# Single replacements in a minibinder against a bacterial SRPBCC family protein

The binder covered a largely hydrophobic surface of its target, a bacterial SRPBCC family protein. Helices, strands and loops all contributed to this surface, which mixed aromatic and aliphatic side chains with several lysines and aspartates.

Target sequence: MDNRITKSIIIKADAEQAYQIWENFENFPMFMKNVKSVSTTSPTGHLSHWVITGPMGKDVEWTAEMTTREEGRRIGWNTKDREGDVTTSGQVTFTQLGHGDTEVTVTMNYDPSQAGFIGEKVAQIFTNPEKMVEEDLSNFKNYVEGRHDRTM

Starting binder, 93 residues: SSFVRALYNTLVFFFGFNGFKINEEKFNFDKVLDIYNEILDEAEKRDGSERVKKIVKEYRQKGKDVKEDKSLSELEKMRSILILMFEAAKALL

In silico complex, binder last:
């Protein structure tokens, strides 16, 4: 079974403009509704600390590492636990279509079946994550298209 | 263990995109609690060390505390169990 989520949206912006906004992970609370904050934790900006708002005042936190940085075209990342082991991975690509338009595609990897039947039961507790990714991309679109002076 | 790592990765993925949104049409507190206790049983079955036994015992009690907490709605109880799943997986790594 393919345990990969892939979603795309077309944004009225040049690929470099959309790329630069995404690359600055501290923008993420502005369009990913579950993200409380993101803080860059390294001089190069390739490490970041993520805080997700949870119920009853219990935040969930992890570290993300930017693994691929292809200017104007692609950003890849891993999330890491406290011990530095990779937990999830994803990428975003920016494909210039025409003047002022870019196709933004997110691919996220997860495989609940590696925790066996119990892992699949856990995944079923949650609502449809594919719809949530689509909503976050739509919010990113609105964020990018609402900005001024973001052209290269 | 590979089981615990895979479980932790699954929870990180869903929390990042889905937060604590529960499929309430298919799940109630008892079902979520049953899955939580299955996780603890499986972790202990795969690793019988004293470290794992102590963690499982602690988290089983935390699940019972949520069940018996009259101040929580059913949805709040279910969300609390999801947090306990995540915290238990972190502790077991």

Binder helix 1 lay against target W62, M108, Y110, V122 and F126. The following loop and helix 2 covered target I118, K121 and I125, while helix 4 met target P55, K58 and V60. Below, residues belong to the binder unless identified as the target's. All structures and changes in binding were computed, and none was measured experimentally.

## 1. E42S

Replacement E42S, in helix 2, was predicted to leave the stability of the starting complex essentially unchanged. The glutamate had rested against target I118, which serine hardly reached. E38 and I39 gained contact with that isoleucine, possibly compensating.

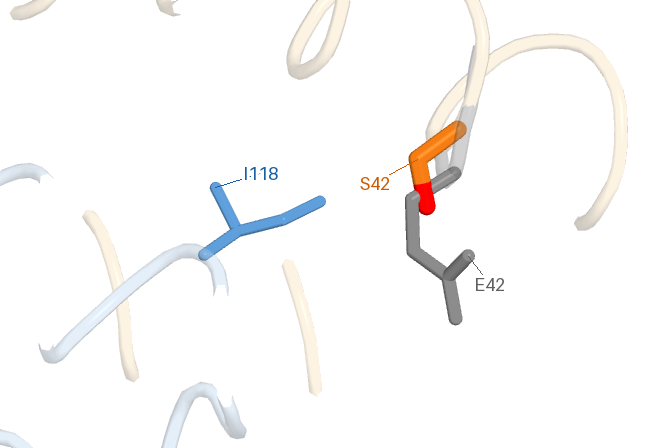
E42S beside target I118, with the old side chain in gray, the new one in orange and target residues in blue. Throughout, dashed lines are the polar contacts of just the one model drawn; the text follows the consensus of the predictions, so the two can differ.

## 2. K21E

In the loop after helix 1, K21E had no appreciable effect on predicted stability. The lysine had sat near the like charge of target K33, and glutamate formed a salt bridge with it. Water competes for charged groups, which may explain why the more favorable pairing brought no gain.

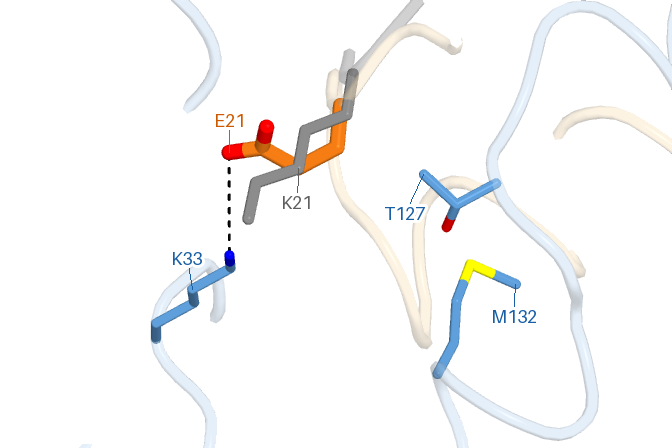
K21E with target K33, T127 and M132.

## 3. L7R

L7R, in helix 1, was predicted to destabilize the complex severely. Leucine had made a hydrophobic contact with target V122, whereas the arginine variant could not be placed reliably on the target. A long, charged side chain was probably hard to accommodate in this nonpolar setting.

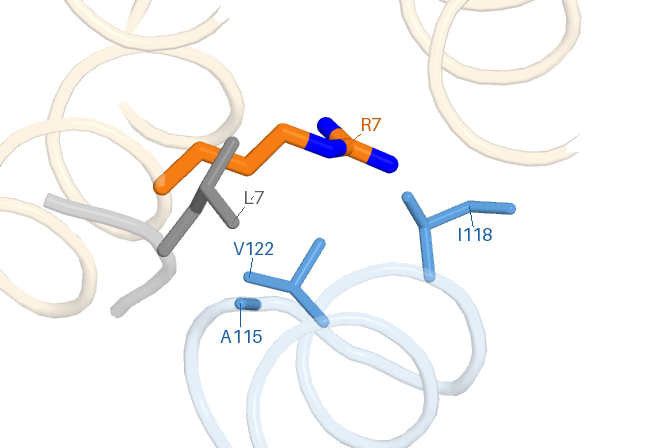
L7R with target A115, I118 and V122.

## 4. F14M

Predicted stability stayed about level with F14M in helix 1. Phenylalanine had contacted target Y110, A123, F126 and P129, and methionine retained all but the alanine. F13 also lost contact with target P129, and F20 with target V60. A flexible hydrophobic chain appeared to be an adequate substitute for the ring.

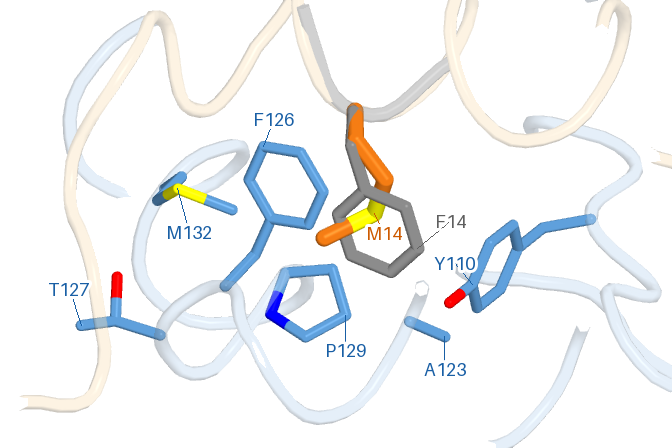
F14M with target Y110, A123, F126 and P129.

## 5. R5M

The helix 1 replacement R5M was predicted neither to stabilize nor to destabilize the complex. Arginine's salt bridges to target D81 and D85 disappeared and methionine found no consistent partner, while E38 gained contact with target I118. The salt bridges seemingly added little net stability.

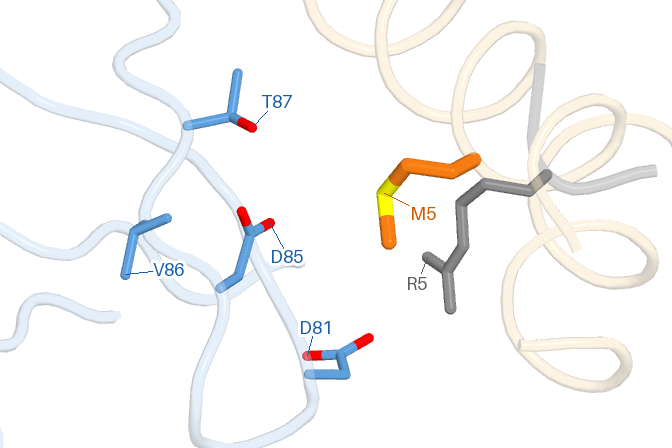
R5M with target D81, D85 and T87.

## 6. F14Y

With F14Y, the complex was predicted to be about as stable as the starting one. Tyrosine preserved the phenylalanine's contacts and added a hydrogen bond to target Y110, and F13 gained contact with target T88. The cost of removing water from the hydroxyl may have offset the new bond.

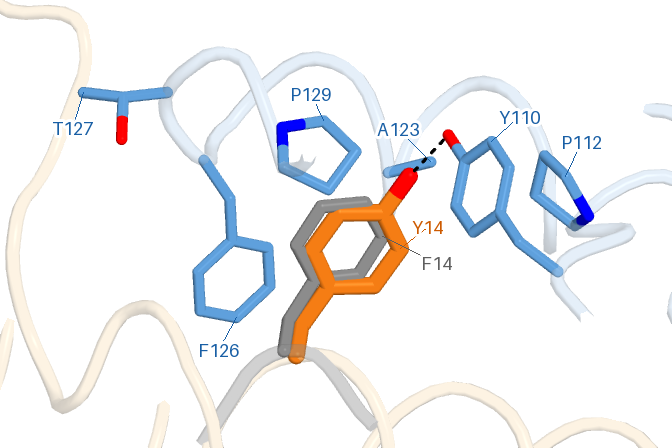
F14Y with target Y110, A123, F126 and P129.

## 7. I39R

A large destabilization was predicted for I39R in helix 2. Isoleucine had only grazed target I118 and V122, yet the variant had no dependable binding orientation. Such light contacts did not explain the size of the effect, although arginine may have brought excess bulk and charge to a hydrophobic patch.

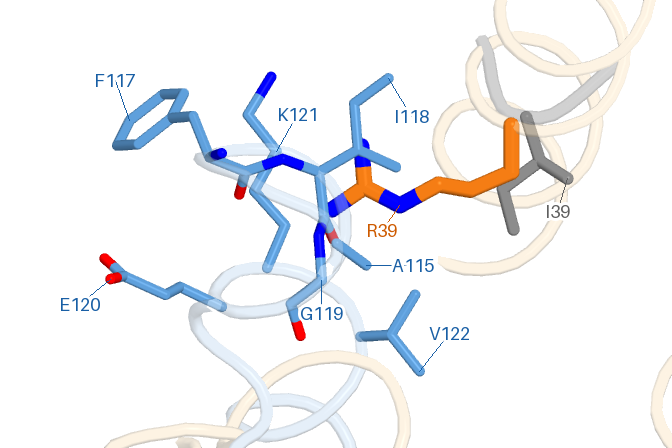
I39R, with the variant superimposed on the earlier design's pose, near target I118, K121 and V122.

## 8. E42K

The charge reversal E42K made little difference to predicted stability, and the starting design remained the best design so far. Lysine lay against target I118 as glutamate had, and E38 and I39 also gained contact there. Together with the serine variant, this suggested that neither charge nor length mattered much at position 42.

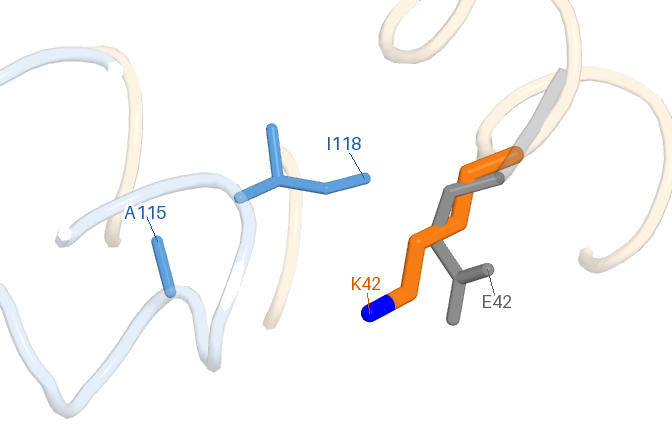
E42K with target A115 and I118.

## 9. F14H

F14H was predicted to stabilize the complex and was carried forward. Histidine kept the contacts with target Y110, F126 and P129, gave up target A123 and formed a hydrogen bond to target Y110. Elsewhere, Y8 lost contact with target D81, F20 lost target V60, and N9 lost its hydrogen bond to the backbone of target T87.

The new hydrogen bond alone did not account for the gain, since tyrosine had also made one. The smaller polar ring may have combined bonding and packing with a better fit.

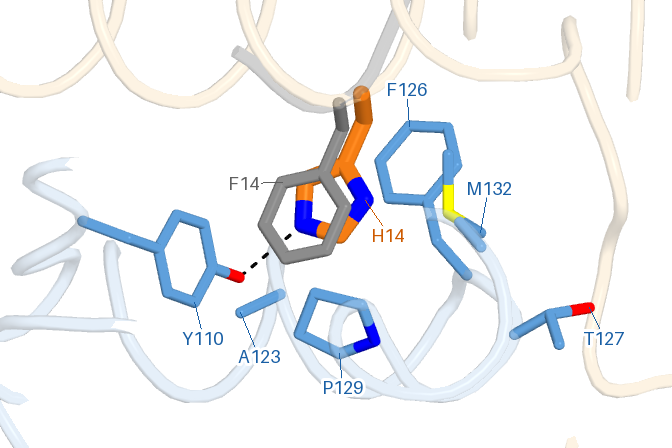
F14H with target Y110, A123, F126 and P129.

## 10. F13S

Added to the F14H design, F13S was predicted to destabilize the complex. This helix 1 phenylalanine had reached target I5, T88, M108, Y110 and P129, of which serine retained only the tyrosine. New contacts of V12 with target T88 and E76 with target M56 apparently could not make up for the lost hydrophobic packing.

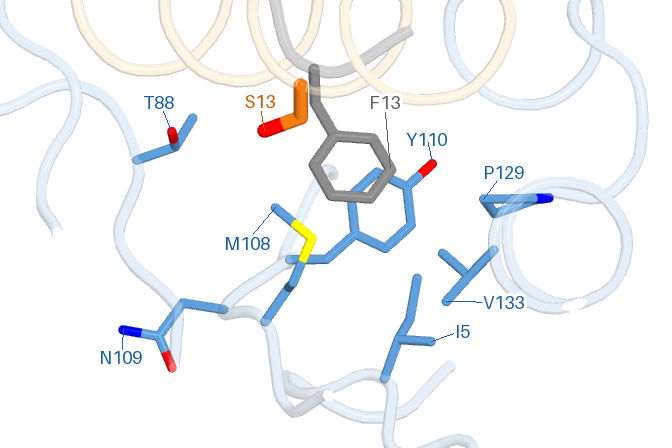
F13S with target I5, T88, M108, Y110 and P129.

## 11. Y8V

Y8V, also in helix 1, lowered predicted stability relative to the best design so far. Valine touched target T87 just as tyrosine had. F15 gained contact with target W62, while a backbone hydrogen bond between K21 and target T127 was lost. These changes offered no clear explanation.

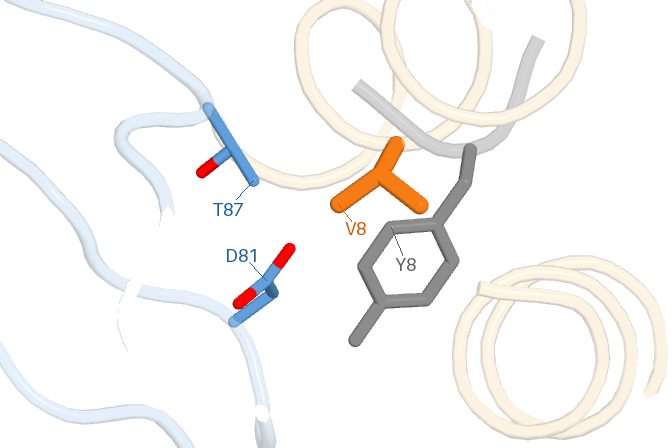
Y8V with target D81 and T87.

## 12. I39Y

The variant I39Y gave a less stable predicted complex. Isoleucine had brushed target I118 and V122, and tyrosine brushed only the former. T10 shifted from target P112 to target A123, Y8 regained target D81, and M85 met target V122. As with arginine, a larger, more polar side chain may have disturbed how the binder sat against this target helix.

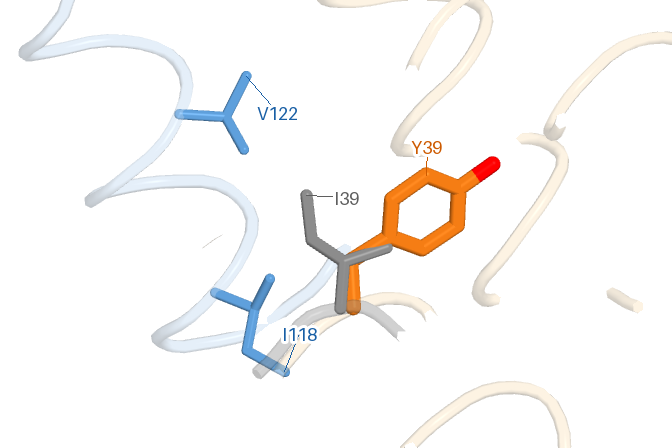
I39Y with target I118 and V122.

## 13. L93N

At the binder's C-terminus, L93N was predicted to destabilize the complex. Leucine had made marginal contact with target D81, and asparagine had no lasting partner. R5 moved from target D85 to target E83, N9 gained a hydrogen bond to target D81, and Y8 and T10 lost target T87 and P112, respectively. The effect may therefore have been indirect, acting through helix 1.

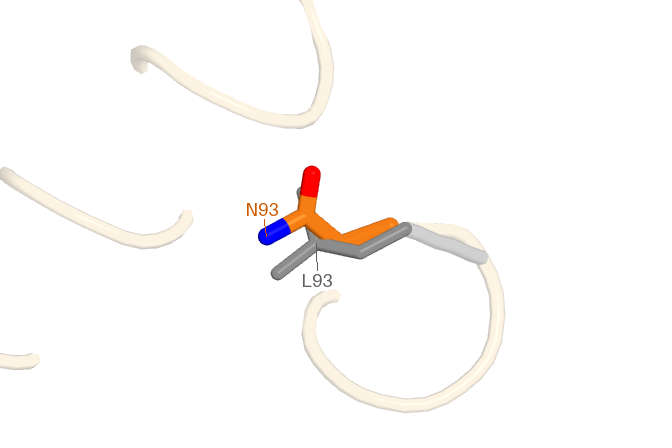
L93N, with the old binder superimposed on the new pose and no target residue near enough to be drawn.

## 14. G16L

G16L, near the end of helix 1, was predicted to stabilize the complex, making F14H+G16L the best design so far. Glycine had scarcely reached target W62. Leucine nestled against target M32, W50 and W62, and the backbones of L16 and F17 formed hydrogen bonds to target N34.

F15 also gained target W62, and N18 exchanged target M132 for target F126. R5 lost its packing against target D85, and K21 its backbone bond to target T127. The gain probably came from filling a vacant hydrophobic space, perhaps helped by leucine's greater helix propensity.

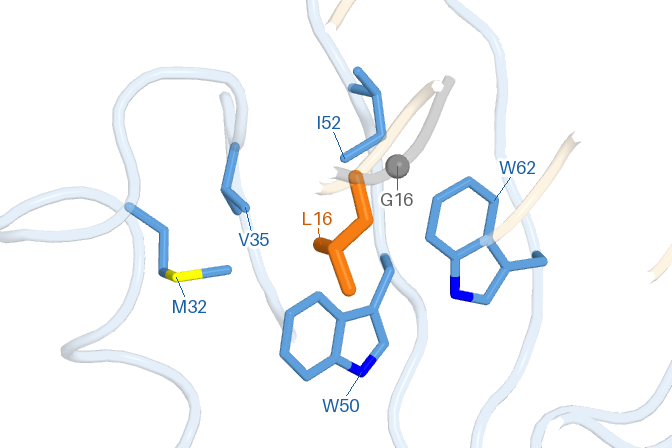
G16L with target M32, W50 and W62.

## 15. I35E

Introducing I35E into helix 2 of the F14H+G16L design was predicted to destabilize the complex. Glutamate kept the isoleucine's contacts with target K121 and I125 and added a salt bridge to the lysine. Although I39 gained target V122, contacts were lost between T10 and target P112, E38 and target I118, and L82 and target I125. The salt bridge likely did not repay the cost of placing a charge amid hydrophobic packing.

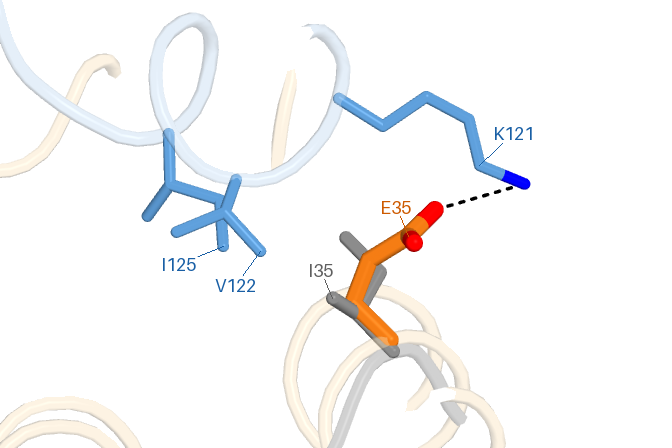
I35E with target K121, V122 and I125.

## 16. N18G

Predicted stability fell with N18G, at the end of helix 1. Asparagine had contacted target F126 and formed hydrogen bonds to the backbone and side chain of target T127, whereas glycine merely skimmed target N34 and M132. F13 lost target P129, F15 traded target F126 for target G54, and L16 traded target M32 for target I52. The asparagine's bonds may have held this end of the helix in position.

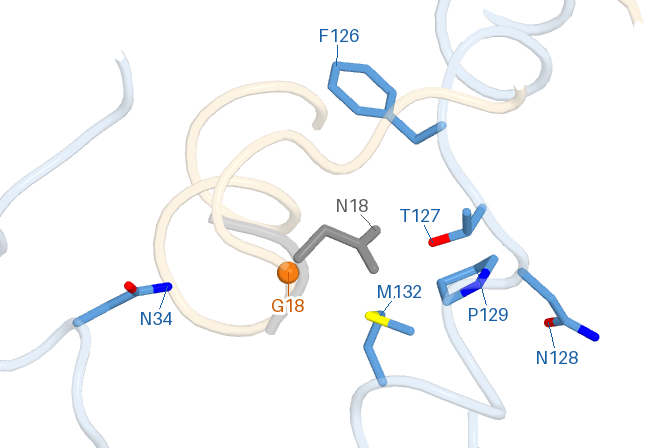
N18G with target N34, F126, T127 and M132.

## 17. I22Y

The loop replacement I22Y was predicted to destabilize the complex. Both side chains contacted target I125, but with tyrosine L82 lost that partner and F20 lost target V60. N9 gained target T88, and M85 gained target V122. The bulkier ring may have displaced neighboring hydrophobic contacts.

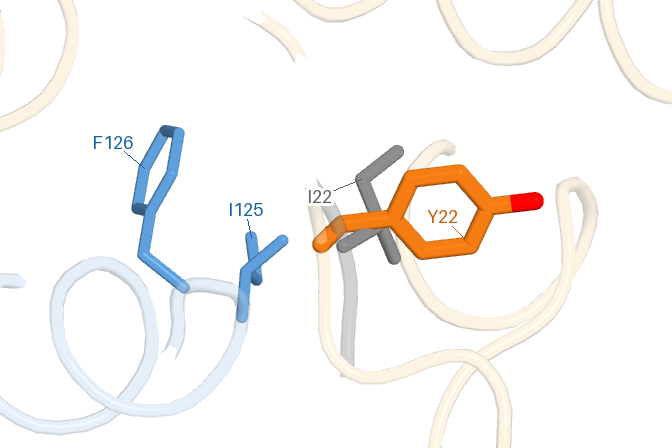
I22Y with target I125 and F126.

## Final design and target preferences

The best design overall was F14H+G16L, whose complex was predicted to be much more stable than the starting one, with a confidently modelled interface.

Final sequence: SSFVRALYNTLVFHFLFNGFKINEEKFNFDKVLDIYNEILDEAEKRDGSERVKKIVKEYRQKGKDVKEDKSLSELEKMRSILILMFEAAKALL

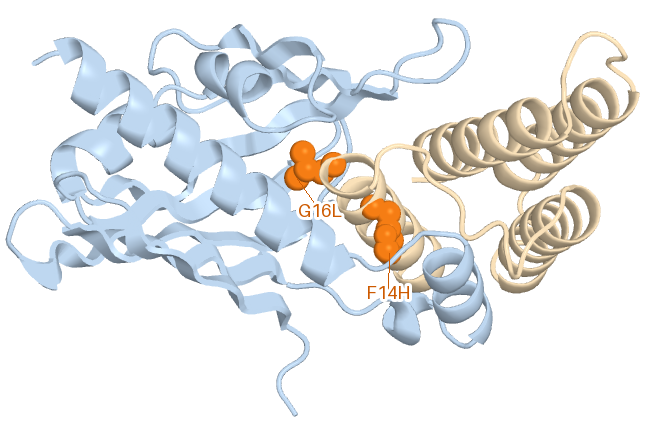
The whole final complex, with the target in pale blue, the binder in pale orange and the side chains introduced by F14H+G16L as orange spheres.

The predictions favored an interface built on hydrophobic side chains in helix 1: leucine at position 7 against target V122, a large ring at 13 against target M108 and Y110, and leucine at 16 against target M32, W50 and W62. They also favored compact hydrogen-bonding residues alongside this packing, with histidine at 14 for target Y110 and asparagine at 18 for target T127. Along the target helix bearing I118, V122 and I125, isoleucine at binder positions 22, 35 and 39 was preferred to the charged or aromatic alternatives tested. Keeping Y8 and L93 was also favored, for less evident reasons.

The predictions argued against placing charge at positions 7, 35 or 39, enlarging 22 or 39 to tyrosine, and truncating 13 or 18. The replacements tested at positions 5, 21 and 42 were tolerated, and no variant that added a salt bridge improved predicted binding.